User: I'm looking at the surface that a nanobody covers on the Hpt domain protein from Sedimentisphaera. It is almost entirely helical and mixes nonpolar, acidic and basic side chains. Both chains are numbered sequentially, so the nanobody numbers follow no antibody scheme.
Target sequence: MGYTENSLLSLDSLSEYCSSPDIVEELVEVFVEDGKYCLQKIAEGLRRKDCPQVRLYAHRIKGSARYIAAEKLSEAASKLENASEQSPCGELSDYHEELKNAFFDVVHYFENSDWKSQLKN
Starting nanobody, the first parent sequence: QVQLQESGGGLVQAGGSLRLSCAASERIGRRYSQGWFRQGPGKEREFAAAIVQLLGSTYYADSVKGRFTISRDNDKNTVYLQMNSLKPDDTAVYYCAAEDWLFFDDGDPTEWFDYWGQGTQVTVSS

Structure prediction before any mutation:
Amino acid sequence: MGYTENSLLSLDSLSEYCSSPDIVEELVEVFVEDGKYCLQKIAEGLRRKDCPQVRLYAHRIKGSARYIAAEKLSEAASKLENASEQSPCGELSDYHEELKNAFFDVVHYFENSDWKSQLKN
Amino acid sequence: QVQLQESGGGLVQAGGSLRLSCAASERIGRRYSQGWFRQGPGKEREFAAAIVQLLGSTYYADSVKGRFTISRDNDKNTVYLQMNSLKPDDTAVYYCAAEDWLFFDDGDPTEWFDYWGQGTQVTVSS
Repeated sequence: MGYTENSLLSLDSLSEYCSSPDIVEELVEVFVEDGKYCLQKIAEGLRRKDCPQVRLYAHRIKGSARYIAAEKLSEAASKLENASEQSPCGELSDYHEELKNAFFDVVHYFENSDWKSQLKN
Repeated sequence: QVQLQESGGGLVQAGGSLRLSCAASERIGRRYSQGWFRQGPGKEREFAAAIVQLLGSTYYADSVKGRFTISRDNDKNTVYLQMNSLKPDDTAVYYCAAEDWLFFDDGDPTEWFDYWGQGTQVTVSS
């Protein structure tokens, strides 16, 4: 059940901005801050049984994950978005847990790896 | 609260040009995306153009691609929509909008945009 860190995300899709590493660093900051906000709003929506709110913020994470090619995260967000579109929406706790795990795997990578050194070359 | 105010609308002949401006009441941060939506007579509001402040990347609806150009002047807290080769079908109320996240594509729902202007009328006569 393992995978390498190379399958977790990729900053290669931002190669046109490589001459401006500060932009990539700020994109990562925006991604992390916005993703945490989205997870908070998803949790709130689940607590209130507000499936439209869950759908909205799952879609938002899905979109932002594509900027860093975080495929596992994007897929988890898409699954939650699709499940929350049902009327009535089904049980969402497993989808929510999968999304949280995938998101915090990405956050952990940014907090504990030397990813910035790879931008300077 | 950020307030957005559009200007530059009016009456123009087909084939003509018009430039819309969207002034923000305070600086919108680099994390925001800003865009233009439009609503023609009897139609739903639809996406026209957007710019991602952080990346400077721009997005256009197919119906305006090649004719409209979105740009920005961050010193003036203003986003512009240059509209060239105008057609009668471009007649609409044009709304400036901003959302507090990265714009992904033209399928993003309008309810994600936190801030909206009141709109400016563009009328293109034949």
What does the binder meet there?

Advisor: The target offers nonpolar and aromatic residues (Tyr17, Leu27, Val30, Phe31, Leu56, Tyr67), acids (Glu26, Glu29, Glu33, Asp34) and bases (Arg60, Arg66). The binder's CDR1 brings Arg30 and Arg31 to the acids. Its CDR2 sets Leu54 and Leu55 against nonpolar ground, and its long CDR3 covers much of the rest. Everything said here about structures and effects is a structural model's prediction: plausible, but not verified by experiment.

User: Start with CDR2. What does Leu55Glu do?

Advisor: It is computed to be strongly unfavorable, so the parent sequence stays. The binder's Leu55 lies against the target's Tyr17 and Tyr67. Glu55 has no reliably predicted position. A likely reason is that a charged side chain is a poor replacement for a nonpolar one beside these aromatic rings.

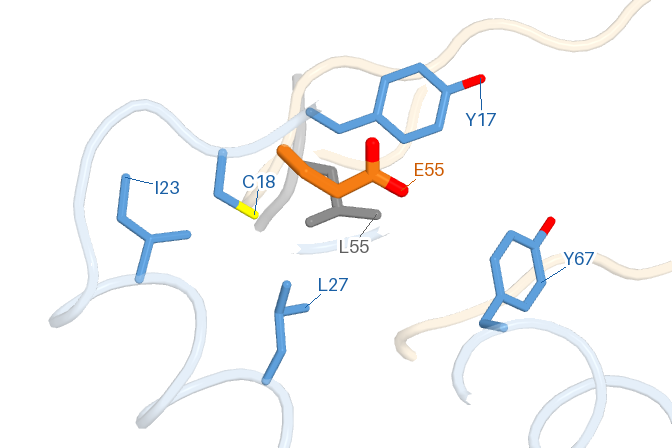
Leu55Glu, with the old side chain in gray, the new one in orange and target residues, including Tyr17, Leu27 and Tyr67, in blue. Here and below, any dashes link polar atoms that lie close in one sampled model; a bond that most other predictions lack is treated as absent in the text.

User: And Trp112Leu, near the end of CDR3?

Advisor: This change is computed to be neutral, neither clearly favorable nor unfavorable, and the parent sequence is kept. Trp112 covers the target's Leu56 and His59, while Leu112 keeps only Leu56. Elsewhere, Arg31 gains a salt bridge with Glu26, but Leu55 loses Tyr67. Perhaps the nonpolar contact with Leu56 matters more here than the full size of tryptophan.

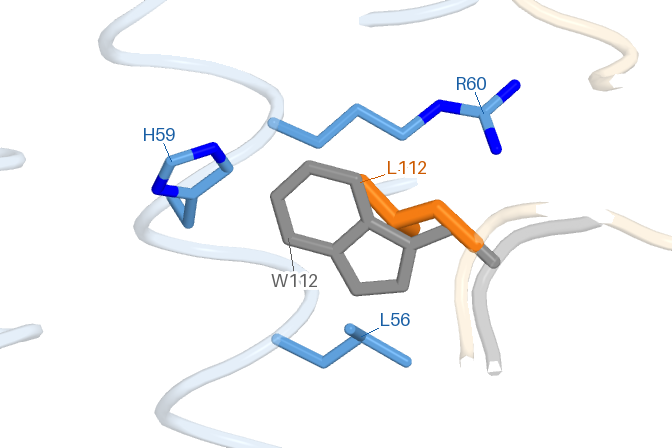
Trp112Leu beside the target's Leu56, His59 and Arg60.

User: Back in CDR2, how does Leu54Tyr fare?

Advisor: Strongly unfavorable, as computed; the parent sequence is unchanged. Leu54 sits against the target's Glu26 and Leu27, and Tyr54 has no dependable placement there. The larger, more polar side chain may simply suit this spot less well than leucine.

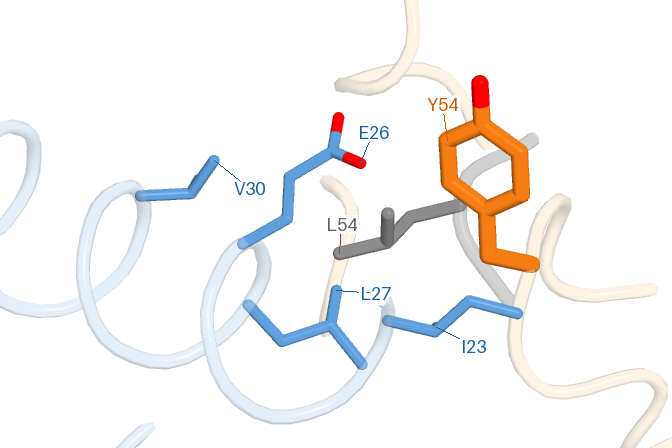
Leu54Tyr near the target's Ile23, Glu26, Leu27 and Val30.

User: Next is a combined design, Arg30Tyr/Arg31Asn/Ser57Val, covering CDR1 and CDR2.

Advisor: Together, these changes are computed to be unfavorable, and the parent sequence remains. Arg30 forms a salt bridge with the target's Glu26. Arg31 forms one with Glu33 and also touches Val30. Ser57 only grazes Tyr17. None of the three replacements is placed with confidence. Losing two positive charges opposite acids is a plausible cause, but the design cannot separate the three effects.

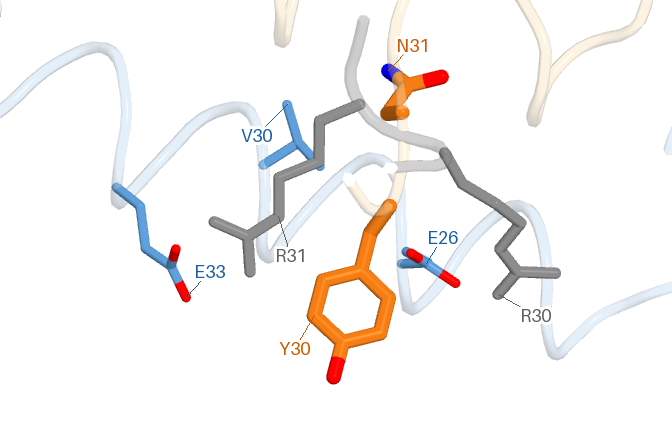
Arg30Tyr and Arg31Asn, laid onto the earlier design's pose, near the target's Glu26, Val30 and Glu33.

User: What about Asp100Tyr in CDR3?

Advisor: It is computed to be favorable, and this design becomes the parent sequence. Asp100 offers only a backbone hydrogen bond to the target's Arg60. Tyr100 keeps that bond, adds a hydrogen bond to Glu33 and rests against Val30. Arg31 also gains salt bridges with Glu26 and Glu29, although Trp101 loses its contact with Arg60. Removing a negative charge from an acidic neighborhood probably helps.

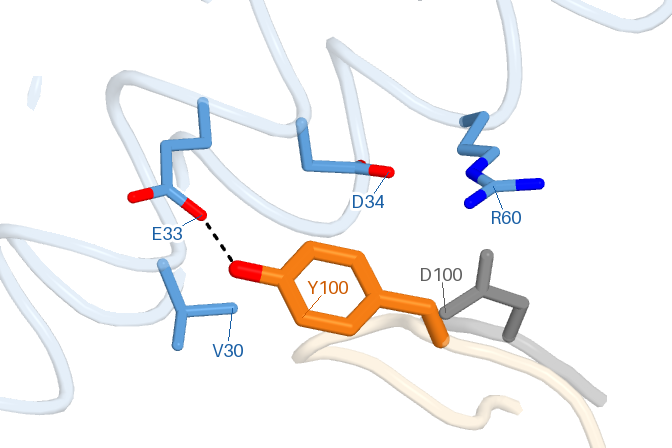
Asp100Tyr near the target's Val30, Glu33, Asp34 and Arg60.

User: On that new parent sequence, what happens with the neighboring change Trp101Asn?

Advisor: Asn101 is computed to be unfavorable, so Trp101 stays. The tryptophan has only slight contact with the target's Asp34 and Arg60, whereas Asn101 lies against Arg60. Phe103 also shifts, gaining Leu27, Phe31 and Ser64 but losing Gly63. On paper the contacts improve, so they do not explain the result.

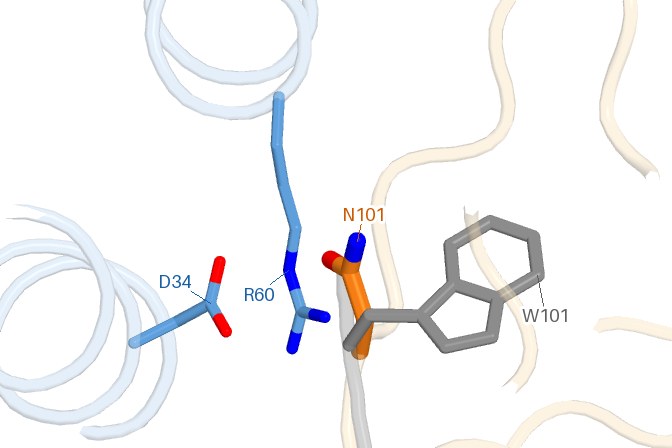
Trp101Asn beside the target's Asp34 and Arg60.

User: Now three CDR3 changes at once: Trp101Arg/Leu102Val/Trp112Phe.

Advisor: The combination is computed to be favorable and becomes the parent sequence. Arg101 forms a salt bridge with the target's Asp34 and hydrogen bonds to Ser64 and the backbone of Arg60, though it also sits near Arg60's like charge. Val102 meets Leu27 and Val30, where Leu102 had only a faint contact with Tyr67. Phe112 trades His59 for Tyr57 and Arg60 while keeping Leu56. Not everything is gained: Glu111 loses a salt bridge with the target's Arg55. The new charge pairing with Asp34 may contribute, but credit belongs to the set.

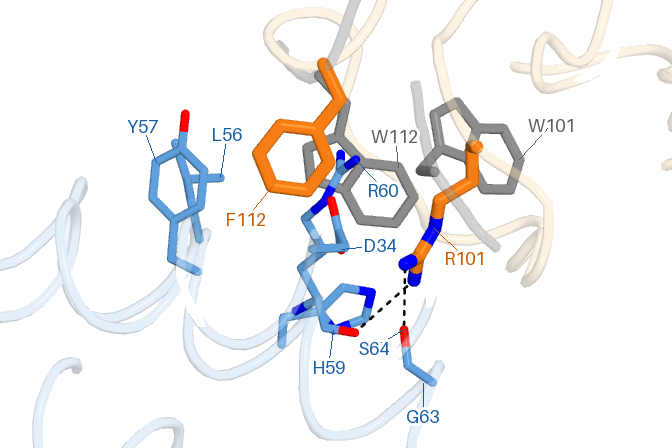
Trp101Arg and Trp112Phe among target residues including Asp34, Leu56, Tyr57, Arg60 and Ser64.

User: From there, how does Arg30Tyr/Leu54Ile/Asp108Met do?

Advisor: As a set, it is computed to be strongly unfavorable, and the parent sequence holds. Tyr30 replaces a salt bridge to the target's Glu26 with a hydrogen bond. Ile54 keeps Glu26 and Leu27 but loses Ile23. Asp108 in CDR3 had only a light touch on His59, and Met108 has no lasting contact. Arg101 also loses its links to Asp34 and the Arg60 backbone. Giving up the charge pairing at Arg30 may hurt, but the three effects remain entangled.

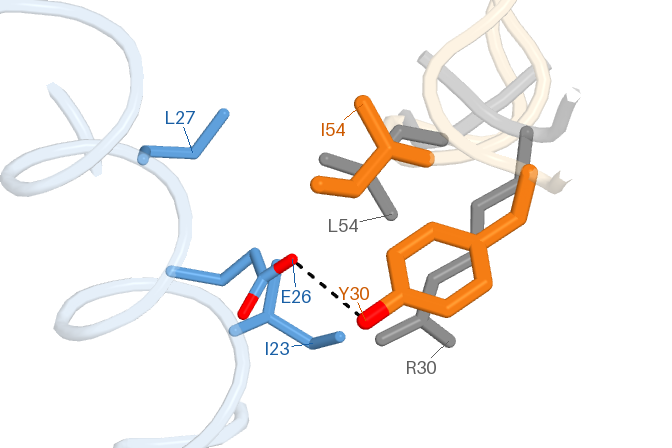
Arg30Tyr and Leu54Ile near the target's Ile23, Glu26 and Leu27.

User: Does Asp108Gln, on its own, read any differently?

Advisor: That single change is computed to be unfavorable too, though less severely than the previous set; the parent sequence stays. Gln108 loses the slight contact with the target's His59. The larger differences are at a distance: Arg101 loses its salt bridge with Asp34 and its hydrogen bonds to Ser64 and the Arg60 backbone. Removing Asp108's negative charge may matter, but its own contacts were too slight to show how.

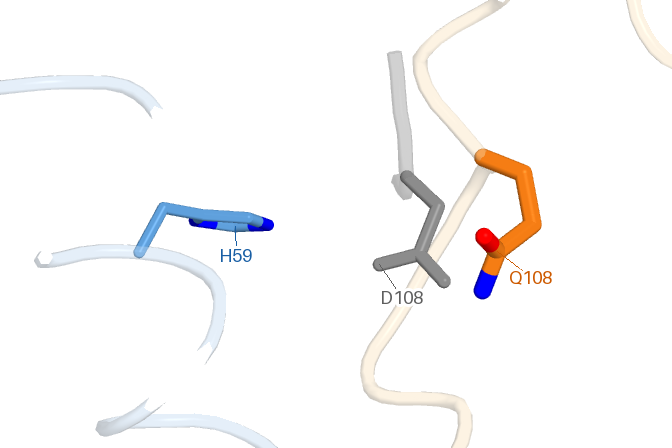
Asp108Gln near the target's His59.

User: Another CDR3 trio: Tyr100Lys/Phe104Gly/Pro109Ile?

Advisor: Strongly unfavorable, by computation, so none of the three is adopted. Tyr100 hydrogen-bonds to the target's Glu33 and, through its backbone, to Arg60. Phe104 makes a backbone hydrogen bond to Tyr67, and Pro109 lies against Leu56. All three replacements lack a trustworthy position. Exchanging a large aromatic side chain for glycine may cost nonpolar surface, but no single change can be blamed.

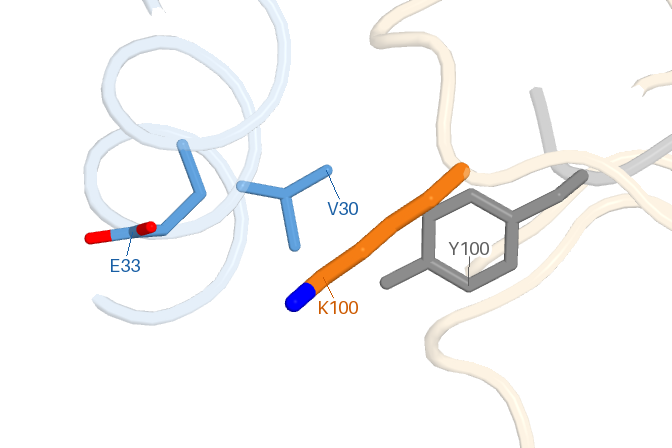
Tyr100Lys near the target's Val30 and Glu33.

User: What if aromatic residues replace two others, with Tyr59 changed as well: Leu55Phe/Tyr59Val/Arg101Tyr?

Advisor: This design is computed to be strongly unfavorable, leaving the parent sequence in place. Phe55 keeps the target's Tyr17 and Leu27 and even adds Tyr67. But Val59 loses Tyr59's hydrogen bond to Tyr67, and Tyr101 keeps only the contact with Arg60, without the salt bridge to Asp34. Lost polar and charged partners may outweigh the extra aromatic contact; the separate shares are unknown.

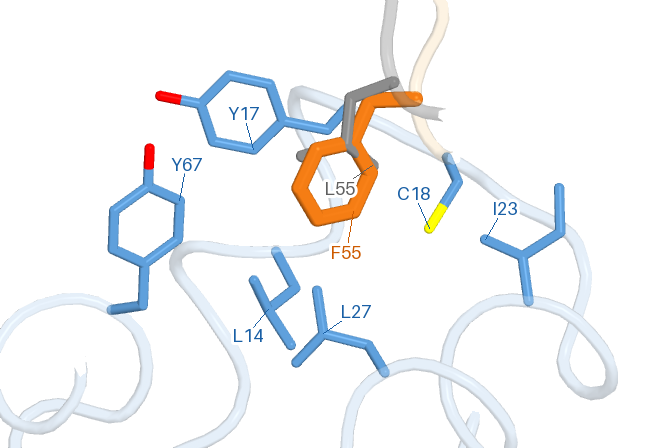
Leu55Phe among target residues including Tyr17, Cys18, Leu27 and Tyr67.

User: Phe103 sits in the middle of CDR3. What does Phe103Arg do?

Advisor: It is computed to be strongly unfavorable, and Phe103 is retained. The phenylalanine touches the target's Leu27, Val30, Phe31, Ser64 and Tyr67. Arg103 has no well-defined place among them. A positive charge is probably ill suited to such a largely nonpolar setting.

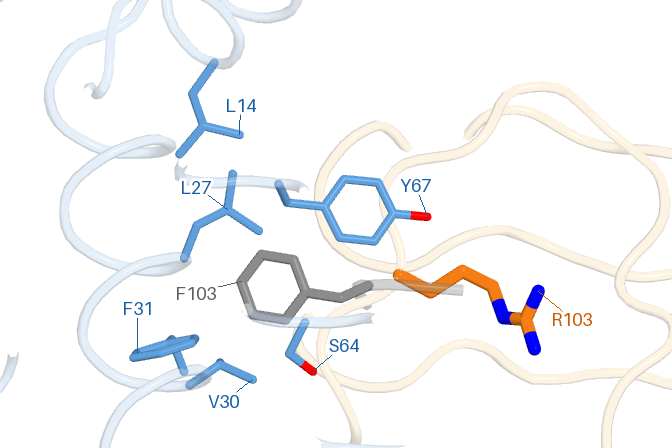
Phe103Arg near target residues including Leu27, Val30, Phe31 and Tyr67.

User: And Tyr100Ile, alone this time?

Advisor: Ile100 is computed to be strongly unfavorable, so Tyr100 stays in the parent sequence. It loses the hydrogen bond to the target's Glu33 and has only a weak contact with Arg60. Arg101 also loses its salt bridge with Asp34 and its contacts with Arg60. Isoleucine cannot supply a side-chain hydrogen bond, which likely counts against it beside Glu33.

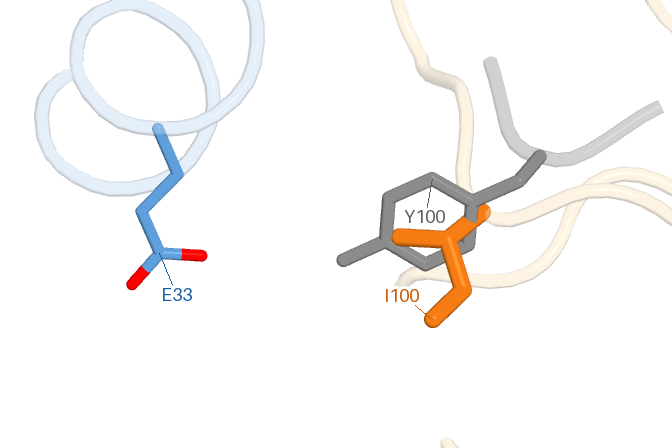
Tyr100Ile beside the target's Glu33.

User: Returning to CDR2, would Leu54Phe behave like leucine?

Advisor: Not according to the prediction: the change is computed to be unfavorable, and Leu54 remains. Yet both side chains touch the same target residues, Ile23, Glu26 and Leu27. The contacts therefore do not explain the loss. Phenylalanine's greater bulk is one possible reason.

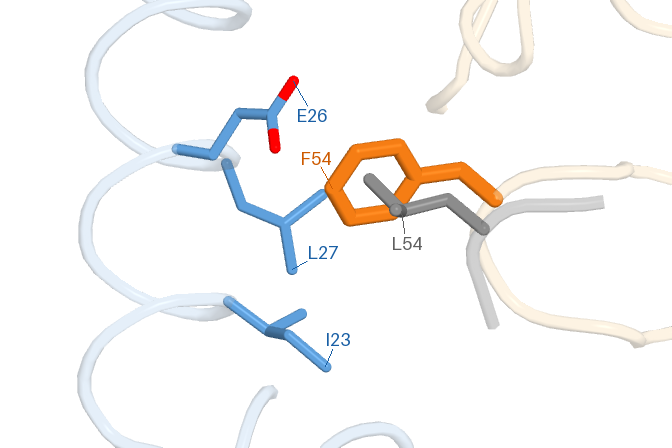
Leu54Phe against the target's Ile23, Glu26 and Leu27.

User: Then a set spanning both loops: Leu55Val/Phe103Pro/Pro109Ile.

Advisor: Taken together, these are computed to be strongly unfavorable, and the parent sequence stands. Val55 keeps Leu55's contacts with the target's Tyr17 and Leu27. Pro103, however, retains only Tyr67 from Phe103's broad contact, and Ile109 has no stable contact in place of Pro109's with Leu56. Arg101 also loses Asp34 and the Arg60 backbone. The smaller, nonaromatic Pro103 may be a large part of the cost, though this design does not isolate it.

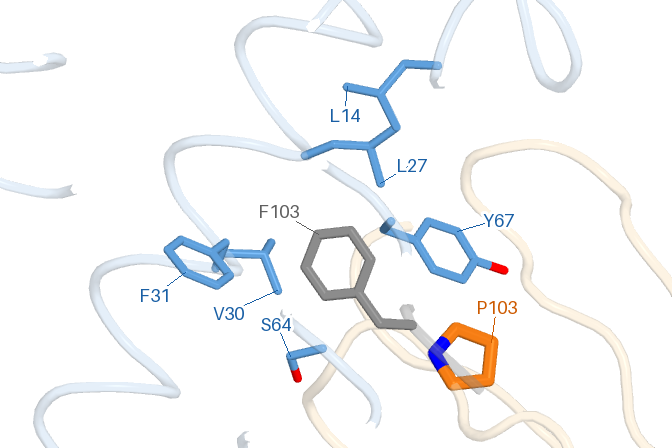
Phe103Pro near target residues including Leu27, Val30, Phe31 and Tyr67.

User: How about a flexible nonpolar replacement there, Phe103Met?

Advisor: Met103 is computed to be unfavorable, and the parent sequence keeps Phe103. It still touches the target's Phe31, Ser64 and Tyr67 but loses Leu27 and Val30. Arg101 again loses its salt bridge with Asp34 and its hydrogen bonds. Being nonpolar does not seem sufficient here; the aromatic ring probably helps.

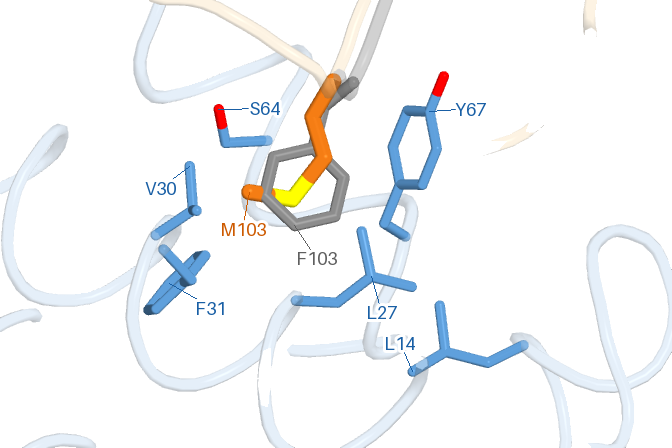
Phe103Met near target residues including Leu27, Val30, Phe31 and Tyr67.

User: Finally for CDR2, what does Leu55Val do by itself?

Advisor: It is computed to be favorable, and this design becomes the parent sequence. Val55 keeps the target's Tyr17 and Leu27 and adds Cys18. Val102 gains a backbone hydrogen bond to Tyr17, which Phe103 now touches as well. There are losses: Tyr59's hydrogen bond to Tyr67 and Arg101's salt bridge with Asp34. A smaller nonpolar side chain may fit better, but the mixed contacts do not settle the reason.

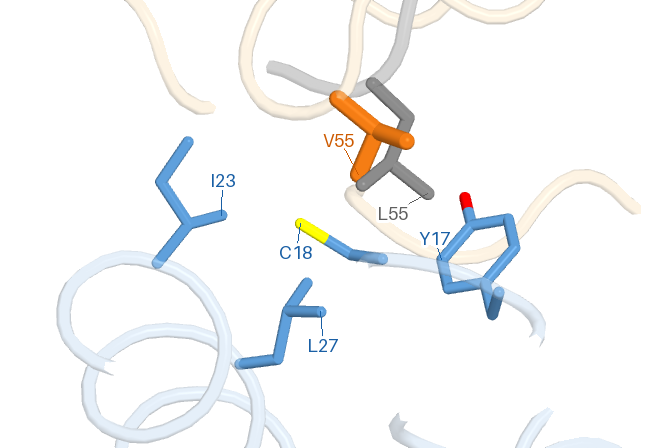
Leu55Val near the target's Tyr17, Cys18, Ile23 and Leu27.

User: Which design stands at the end, and what does this surface want from a binder?

Advisor: The last parent sequence is the overall best, and is computed to be strongly favorable relative to the start. It carries Leu55Val, Asp100Tyr, Trp101Arg, Leu102Val and Trp112Phe.
Final nanobody: QVQLQESGGGLVQAGGSLRLSCAASERIGRRYSQGWFRQGPGKEREFAAAIVQLVGSTYYADSVKGRFTISRDNDKNTVYLQMNSLKPDDTAVYYCAAEYRVFFDDGDPTEFFDYWGQGTQVTVSS

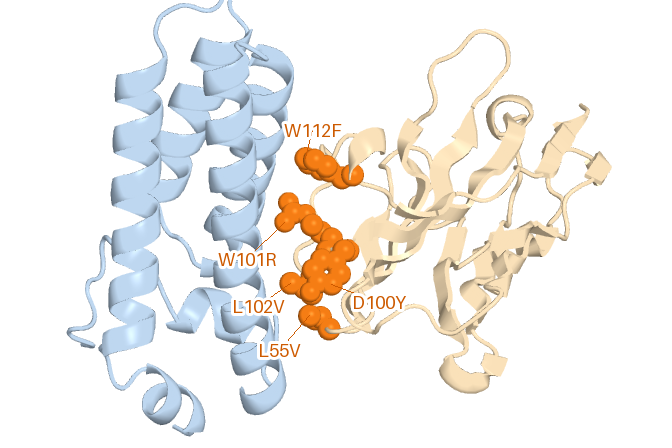
The whole final complex, with the target in pale blue, the binder in pale orange and the side chains that differ from the start as orange spheres.

The predictions favor a nonpolar core edged with well-placed charge. In CDR2, position 54 favors leucine over the bulkier tyrosine or phenylalanine. Position 55 favors a compact nonpolar side chain: valine beats leucine, and glutamate is to be avoided.

In CDR3, position 103 favors phenylalanine, which touches Tyr17, Leu27, Phe31, Ser64 and Tyr67 in the final model; arginine and methionine both fare worse. Position 100 favors tyrosine over aspartate or isoleucine, although its hydrogen bond to Glu33 is absent from the final model, leaving the backbone bond to Arg60. Keeping Asp108 is also favored over glutamine.

Other lessons are less certain. Arg30 and Arg31 suit the target's acids, but were changed only in groups. Arg101, Val102 and Phe112 arrived together, so their separate value is unknown; Arg101 still hydrogen-bonds to Ser64 and the Arg60 backbone. At 112, leucine alone matched tryptophan, suggesting that a nonpolar side chain over Leu56 is the main need. Tyr59, Phe104 and Pro109 were replaced only within unfavorable sets, so keeping them is the cautious choice.